The target is a hemerythrin-like domain-containing protein from the Telluria group.

Target sequence: METRKRHAALFDALTRLTHVPDAHVAKGLLELTEAIEFEFRLADERMEAAGCPGLHAQREWRARMLGALHRAAPSATSGNMRDIRHMVAMLPYWLYDHFSTIEAVLPANHPACPATVWH

Starting nanobody binder, numbered sequentially along the chain: QVQLQESGGGLVQPGGSLRLSCTASESILSLATVGWYRQISGKERELVARIIILLDITDYSDSVKGRFTITRDNTKNTVYLQMNSLKRGDTAVYYCNARKPRDGGLVDIWGQGTQVTVSS

All structures and binding effects here are computed predictions, and none has been measured.

## Round 1: position 54

Problem: Is Leu54Phe, in the binder's CDR2 loop, predicted to be a favourable change for binding the target?

Solution: It is predicted to be neutral, so the starting design remains the incumbent, the best design so far. Leu54 rests against the target's His86, Met87 and Trp94. The larger phenylalanine keeps all three and reaches Asp83, but the binder's neighbouring Leu55 loses touch with Met87. The site seems to have room for a ring without rewarding the extra hydrophobic bulk.

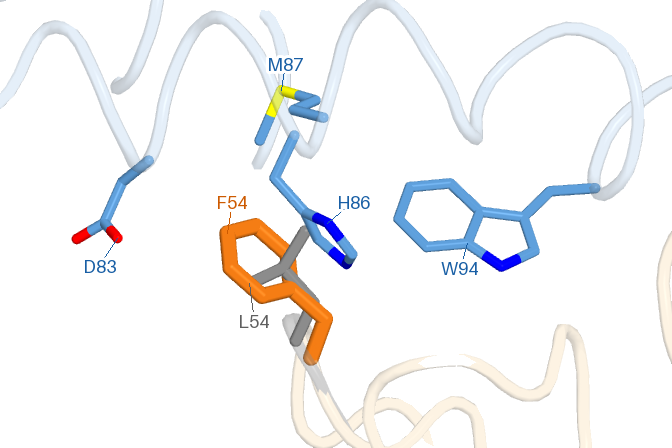
Leu54Phe beside the target's Asp83, His86, Met87 and Trp94, with the old side chain in gray, the new one in orange and target residues in blue. In every panel, a dashed line is a polar contact in that particular model; the discussion ignores those that don't recur across predictions.

## Round 2: positions 50 and 54

Problem: Say whether Arg50Trp+Leu54Ser, both in CDR2, is expected to hurt or help binding.

Solution: It is expected to hurt badly, and the incumbent stays. The binder's Arg50 forms a salt bridge with the target's Asp97, which uncharged tryptophan cannot do. Serine is probably too short to cover His86, Met87 and Trp94 as Leu54 does. The variant cannot be placed reliably on the target, and either edit, or both, could be responsible.

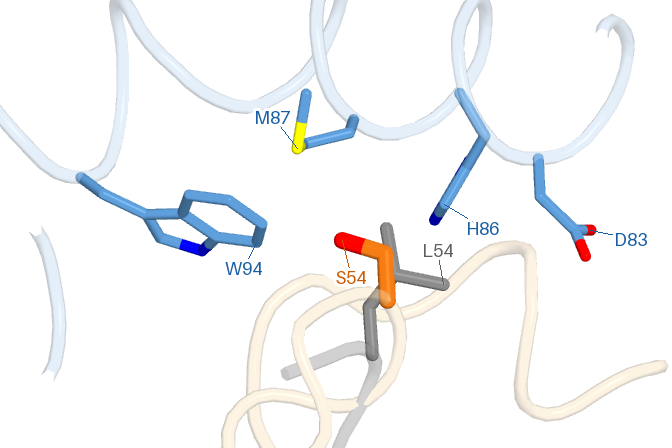
Leu54Ser with the target's Asp83, His86, Met87 and Trp94.

## Round 3: position 52

Problem: What happens to predicted binding in the Ile52Thr variant, edited in CDR2?

Solution: It likely goes up, and this variant becomes the incumbent. Ile52 lies against two target tryptophans, Trp61 and Trp94. Threonine is similarly branched, but smaller and with a hydroxyl group. It keeps the contact with Trp94 and makes a hydrogen bond to Trp61. Tryptophan has a polar NH in an otherwise greasy ring system, so a partly polar neighbour plausibly suits this spot better than a pure hydrocarbon.

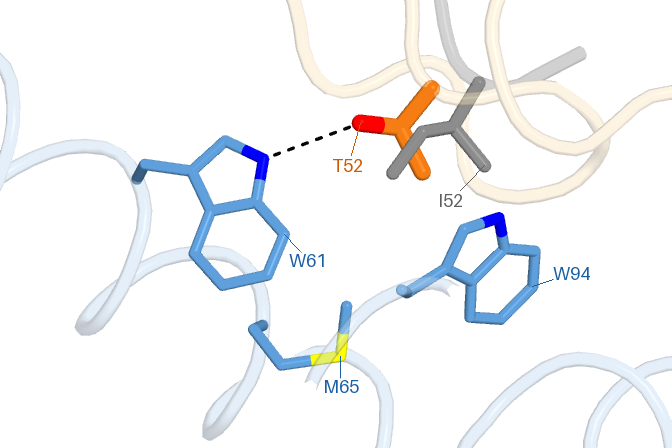
Ile52Thr with the target's Trp61, Met65 and Trp94.

## Round 4: position 106

Problem: With Leu106Trp in CDR3, is the binder predicted to hold onto the target as well as before?

Solution: No, it is predicted to hold on far less well, and the edit is dropped. Leu106 nestles against the target's Tyr93, Tyr96 and Asp97. Tryptophan might seem a natural partner for two tyrosines, yet the variant has no dependable binding arrangement. Its large, rigid rings may not fit where leucine does.

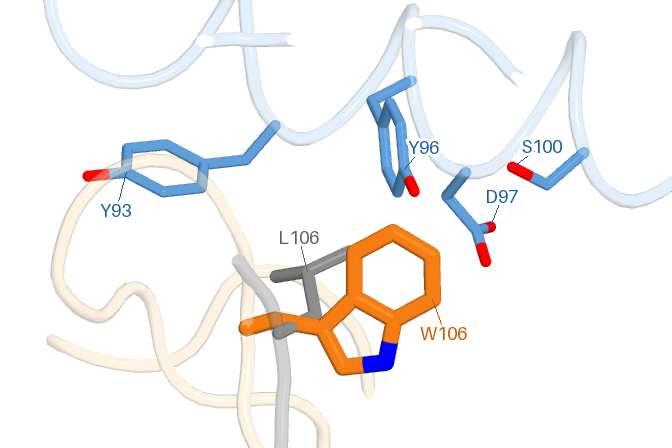
Leu106Trp with the target's Tyr93, Tyr96, Asp97 and Ser100.

## Round 5: position 106

Problem: True or false: the Leu106Glu variant is predicted to bind less tightly than the incumbent.

Solution: True, predicted binding is much weaker, and Leu106 stays. Again the model cannot settle on how the binder sits. Glutamate would take a hydrophobic side chain away from the target's Tyr93 and Tyr96 and bring a negative charge near its Asp97. Together with round 4, this suggests that both size and chemistry matter here.

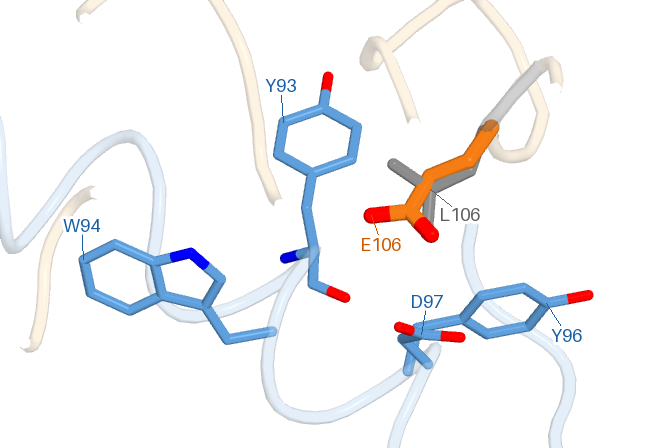
Leu106Glu, laid onto the earlier design's pose, with the target's Tyr93, Trp94, Tyr96 and Asp97.

## Round 6: position 54

Problem: Could you say whether Leu54Gln, in CDR2, is a favourable change for predicted binding?

Solution: Yes, it is predicted to be favourable, and it joins Ile52Thr in the incumbent. Glutamine preserves leucine's contacts with the target's His86, Met87 and Trp94, and adds hydrogen bonds to His86 and to the backbone of Asp83. Its carbon stem can lie along the surface while its amide finds polar partners. Phenylalanine also reaches Asp83 in round 1 but lacks such a group, so the gain probably comes from hydrogen bonding.

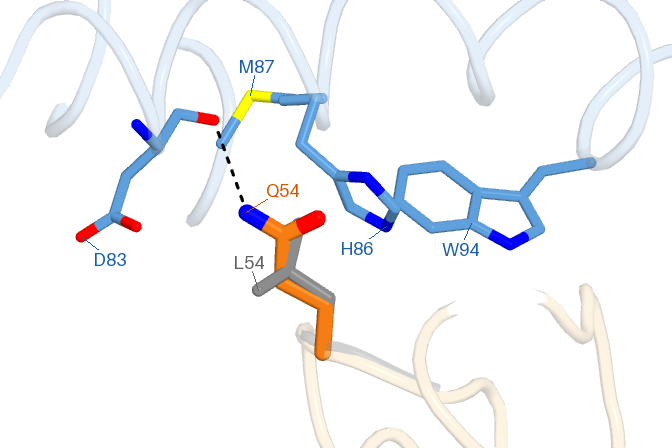
Leu54Gln with the target's Asp83, His86, Met87 and Trp94.

## Round 7: positions 56 and 101

Problem: Does Asp56Asn+Pro101Val, in CDR2 and CDR3 respectively, hurt or help in the prediction?

Solution: It hurts predicted binding severely, and neither edit is kept. In the incumbent, the binder's Asp56 makes a backbone hydrogen bond with the target's Arg64, and Pro101 sits against the target's Met90 and Tyr93. The variant yields no trustworthy placement. Asparagine removes a negative charge near an arginine, while valine gives up the ring that restrains the loop's backbone. Either could matter, and this round cannot separate them.

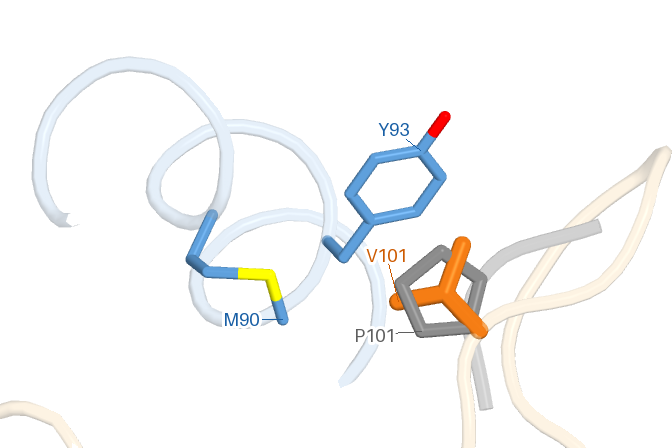
Pro101Val with the target's Met90 and Tyr93.

## Round 8: positions 55 and 57

Problem: What is expected to happen to binding with the CDR2 edits Leu55Met+Ile57Val?

Solution: It likely goes down sharply, so the incumbent stands. Leu55 touches the target's Met65, Ala68 and Trp94. Methionine keeps the last two, but leaves Met65 and meets Leu69 and Met87. Valine at 57 retains isoleucine's partners, Trp61, Arg64 and Met65, and the binder's framework Lys65 gains a salt bridge with the target's Glu60.

These contacts do not explain so large a drop. A more flexible side chain at 55 or a shorter one at 57 may fit less snugly, but neither is tested alone.

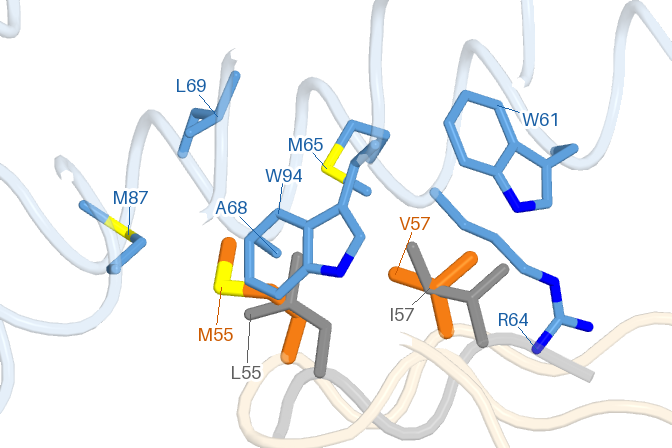
Leu55Met+Ile57Val with the target's Trp61, Arg64, Met65, Ala68, Leu69, Met87 and Trp94.

## Round 9: position 105

Problem: In the model, does the Gly105Ala variant, edited in CDR3, still grip the target as well as before?

Solution: No, its modelled grip is far weaker, and the edit is discarded. Glycine and alanine both only graze the target's Tyr93, and the contacts that change lie elsewhere. The binder's Thr52 loses its hydrogen bond to the target's Trp61, and Ile57 also parts from that tryptophan. Meanwhile the binder's Leu55 picks up Met87, and its Thr58 gains a backbone hydrogen bond with Arg64. The weakened hold on Trp61 may contribute, though how one methyl group brings this about is unclear.

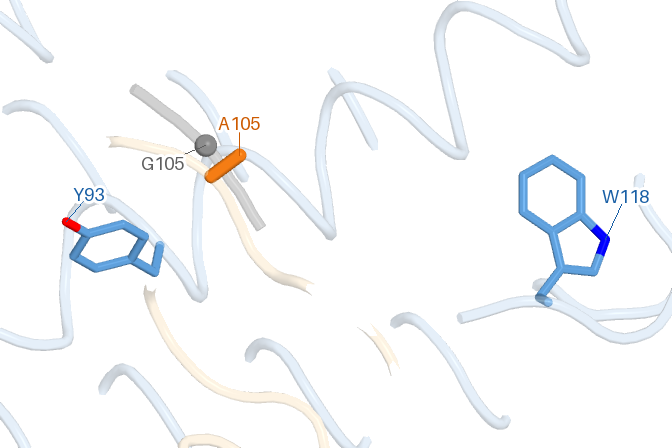
Gly105Ala with the target's Tyr93 and Trp118.

## Round 10: positions 104 and 105

Problem: True or false: the CDR3 variant Gly104Asp+Gly105His is computed to bind less tightly than the incumbent.

Solution: False; computed binding is roughly equal, and the incumbent is unchanged. Position 104 has no lasting target contact before or after, while His105 brushes Tyr96 as well as Tyr93. Elsewhere, the binder's Thr58 gains a hydrogen bond to Arg64, its Lys65 a salt bridge with Glu60, and its Asp103 a backbone hydrogen bond with Tyr93, all without net benefit. Since histidine is tolerated in this pair, round 9 cannot simply mean that only glycine fits at 105.

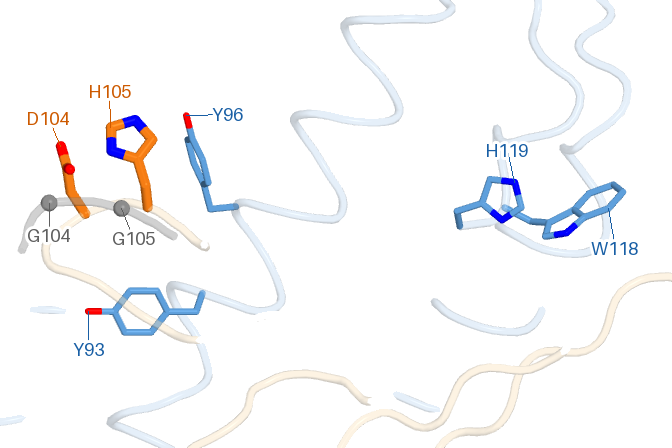
Gly104Asp+Gly105His with the target's Tyr93, Tyr96, Trp118 and His119.

## Round 11: positions 33 and 103

Problem: Would you expect Thr33Ile+Asp103Gly, in CDR1 and CDR3 respectively, to be favourable for binding?

Solution: Yes, the pair is predicted to be favourable, and both edits enter the incumbent alongside Thr52 and Gln54. Thr33 only skims the target's Asp97, whereas the larger isoleucine packs against it. Position 103 makes no consistent target contact as either aspartate or glycine. Better filling beside Asp97 could explain the gain, but so could a more flexible CDR3 with one less negative charge, so neither edit can take sole credit.

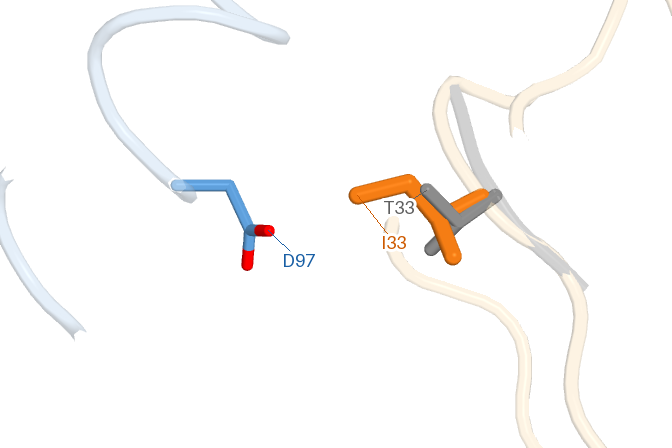
Thr33Ile with the target's Asp97.

## Round 12: position 32

Problem: Say whether Ala32Val, in CDR1, hurts or helps modelled binding.

Solution: It hurts modelled binding greatly, and Ala32 stays. The binder's Ala32 makes a backbone hydrogen bond with the target's Trp94. Valine touches Met90, Tyr93 and Trp94, but that bond disappears, as does the packing of the binder's Leu29 against the target's His86. The branched side chain may push CDR1 out of its close fit, at a cost the new contacts do not repay.

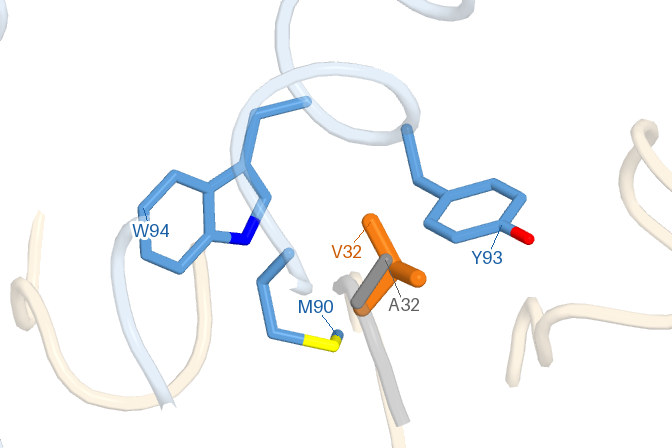
Ala32Val with the target's Met90, Tyr93 and Trp94.

## Round 13: position 104

Problem: What happens to computed binding with Gly104Pro in CDR3?

Solution: It likely stays put, and so does the incumbent. Gly104 now makes glancing contact with the target's Tyr93, and proline does the same. Exchanging the most flexible residue for the most constrained has little effect, which suggests that this position contributes little to the interface.

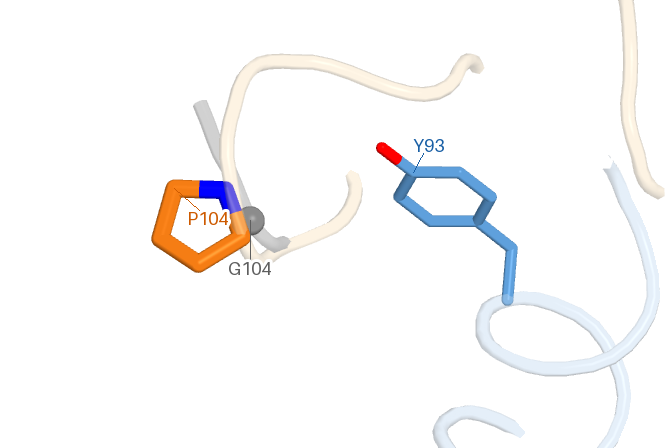
Gly104Pro with the target's Tyr93.

## Round 14: position 32

Problem: Is the CDR1 variant Ala32Ser expected to hold onto the target as well as the incumbent does?

Solution: No, it is expected to hold on much less well, and it is set aside. Serine keeps the backbone hydrogen bond with the target's Trp94, so the contacts do not account for the loss. One possibility is that a hydroxyl is poorly accommodated beside the target's Met90, Tyr93 and Trp94. Along with valine, this points to a spot that wants something both small and nonpolar.

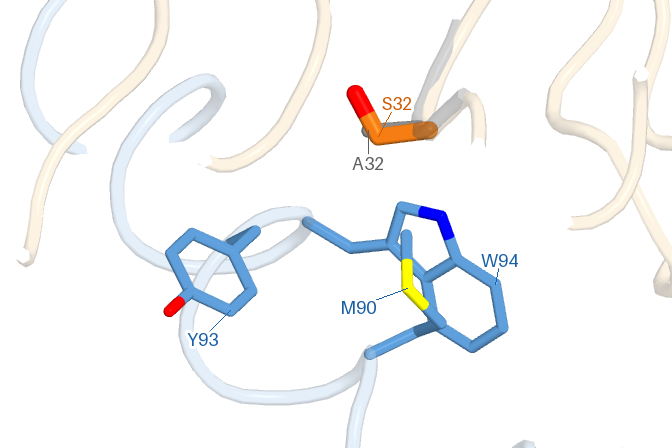
Ala32Ser with the target's Met90, Tyr93 and Trp94.

## Round 15: position 104

Problem: True or false: with Gly104Asp alone, predicted binding is weaker than the incumbent's.

Solution: False; predicted binding is about equal, and Gly104 is retained. Aspartate gives up glycine's faint contact with the target's Tyr93 and finds no stable partner. This agrees with rounds 10 and 13: at the edge of the interface, neither charge nor rigidity seems to count for much.

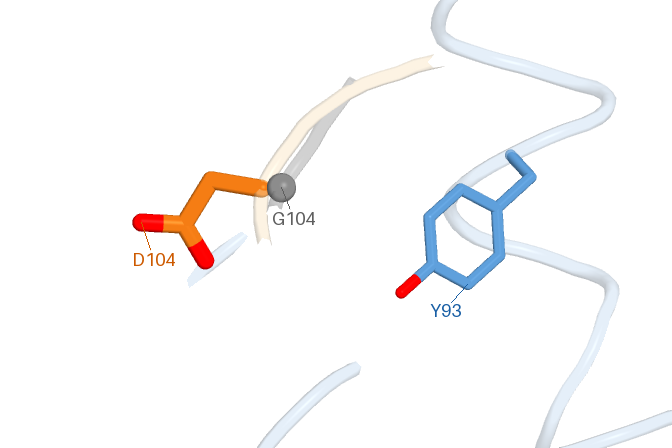
Gly104Asp with the target's Tyr93.

## Round 16: position 106

Problem: On the current incumbent, is Leu106Glu in CDR3 predicted to be a favourable change?

Solution: No, it is predicted to be strongly unfavourable, and the incumbent stands. Leu106 still lies against the target's Tyr93, Tyr96 and Asp97, and the glutamate variant again has no reliable position on the target. The edits adopted since round 5 do not rescue it, consistent with a local mismatch between a negative charge and this patch.

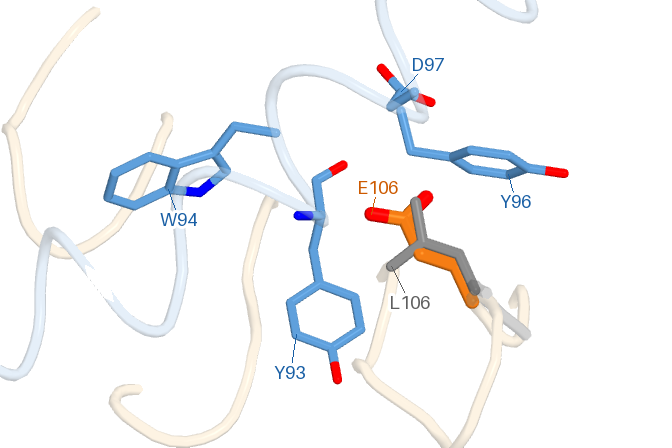
Leu106Glu with the target's Tyr93, Trp94, Tyr96 and Asp97.

## What this target wants

The best design overall carries Thr33Ile+Ile52Thr+Leu54Gln+Asp103Gly. It is predicted to bind far better than the starting design, with a confidently modelled interface.

Final sequence: QVQLQESGGGLVQPGGSLRLSCTASESILSLAIVGWYRQISGKERELVARITIQLDITDYSDSVKGRFTITRDNTKNTVYLQMNSLKRGDTAVYYCNARKPRGGGLVDIWGQGTQVTVSS

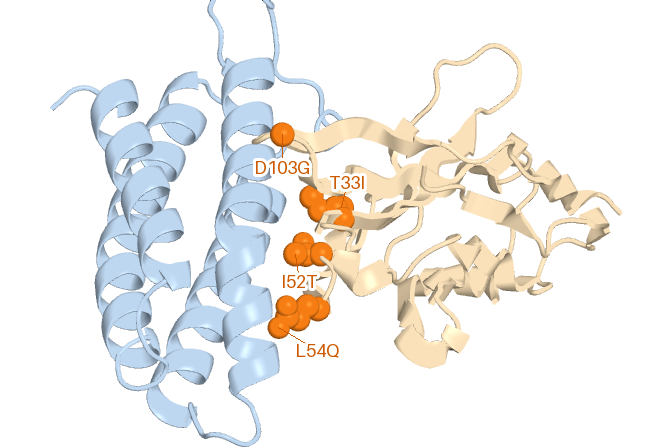
The whole final complex, with the target in pale blue, the binder in pale orange and side chains that differ from the start as orange spheres.

The predictions favour a binder that covers the helical surface around the target's Trp94 and satisfies the polar groups within it. In CDR2, that means a small hydrogen-bonding threonine at 52 for the target's Trp61, and a glutamine at 54 long enough to bond with His86 and the backbone of Asp83 and Met87. Beside them, the binder's Leu55 and Ile57 supply hydrophobic cover for the target's Met65 and its neighbours.

In CDR1, the predictions favour a small, nonpolar alanine at 32 next to the target's Trp94, with the binder's Leu29 against His86. Ile33, against the target's Asp97, is supported only as a pair with Gly103. The binder's Arg50 and Arg99 both form salt bridges with Asp97, and its framework Tyr37 meets the target's His119, though none of these three is tested alone. In CDR3, Pro101 lies against the target's Met90 and Tyr93, and a medium-sized hydrophobic leucine at 106 suits Tyr93 and Tyr96.

The predictions argue against a bulky ring or negative charge at binder position 106, added bulk or polarity at 32, and alanine at 105. They also disfavour the paired edits tried at 50 and 54, 56 and 101, and 55 and 57. Position 104 is tolerant but offers no predicted gain, and added contacts alone are no guarantee of tighter predicted binding.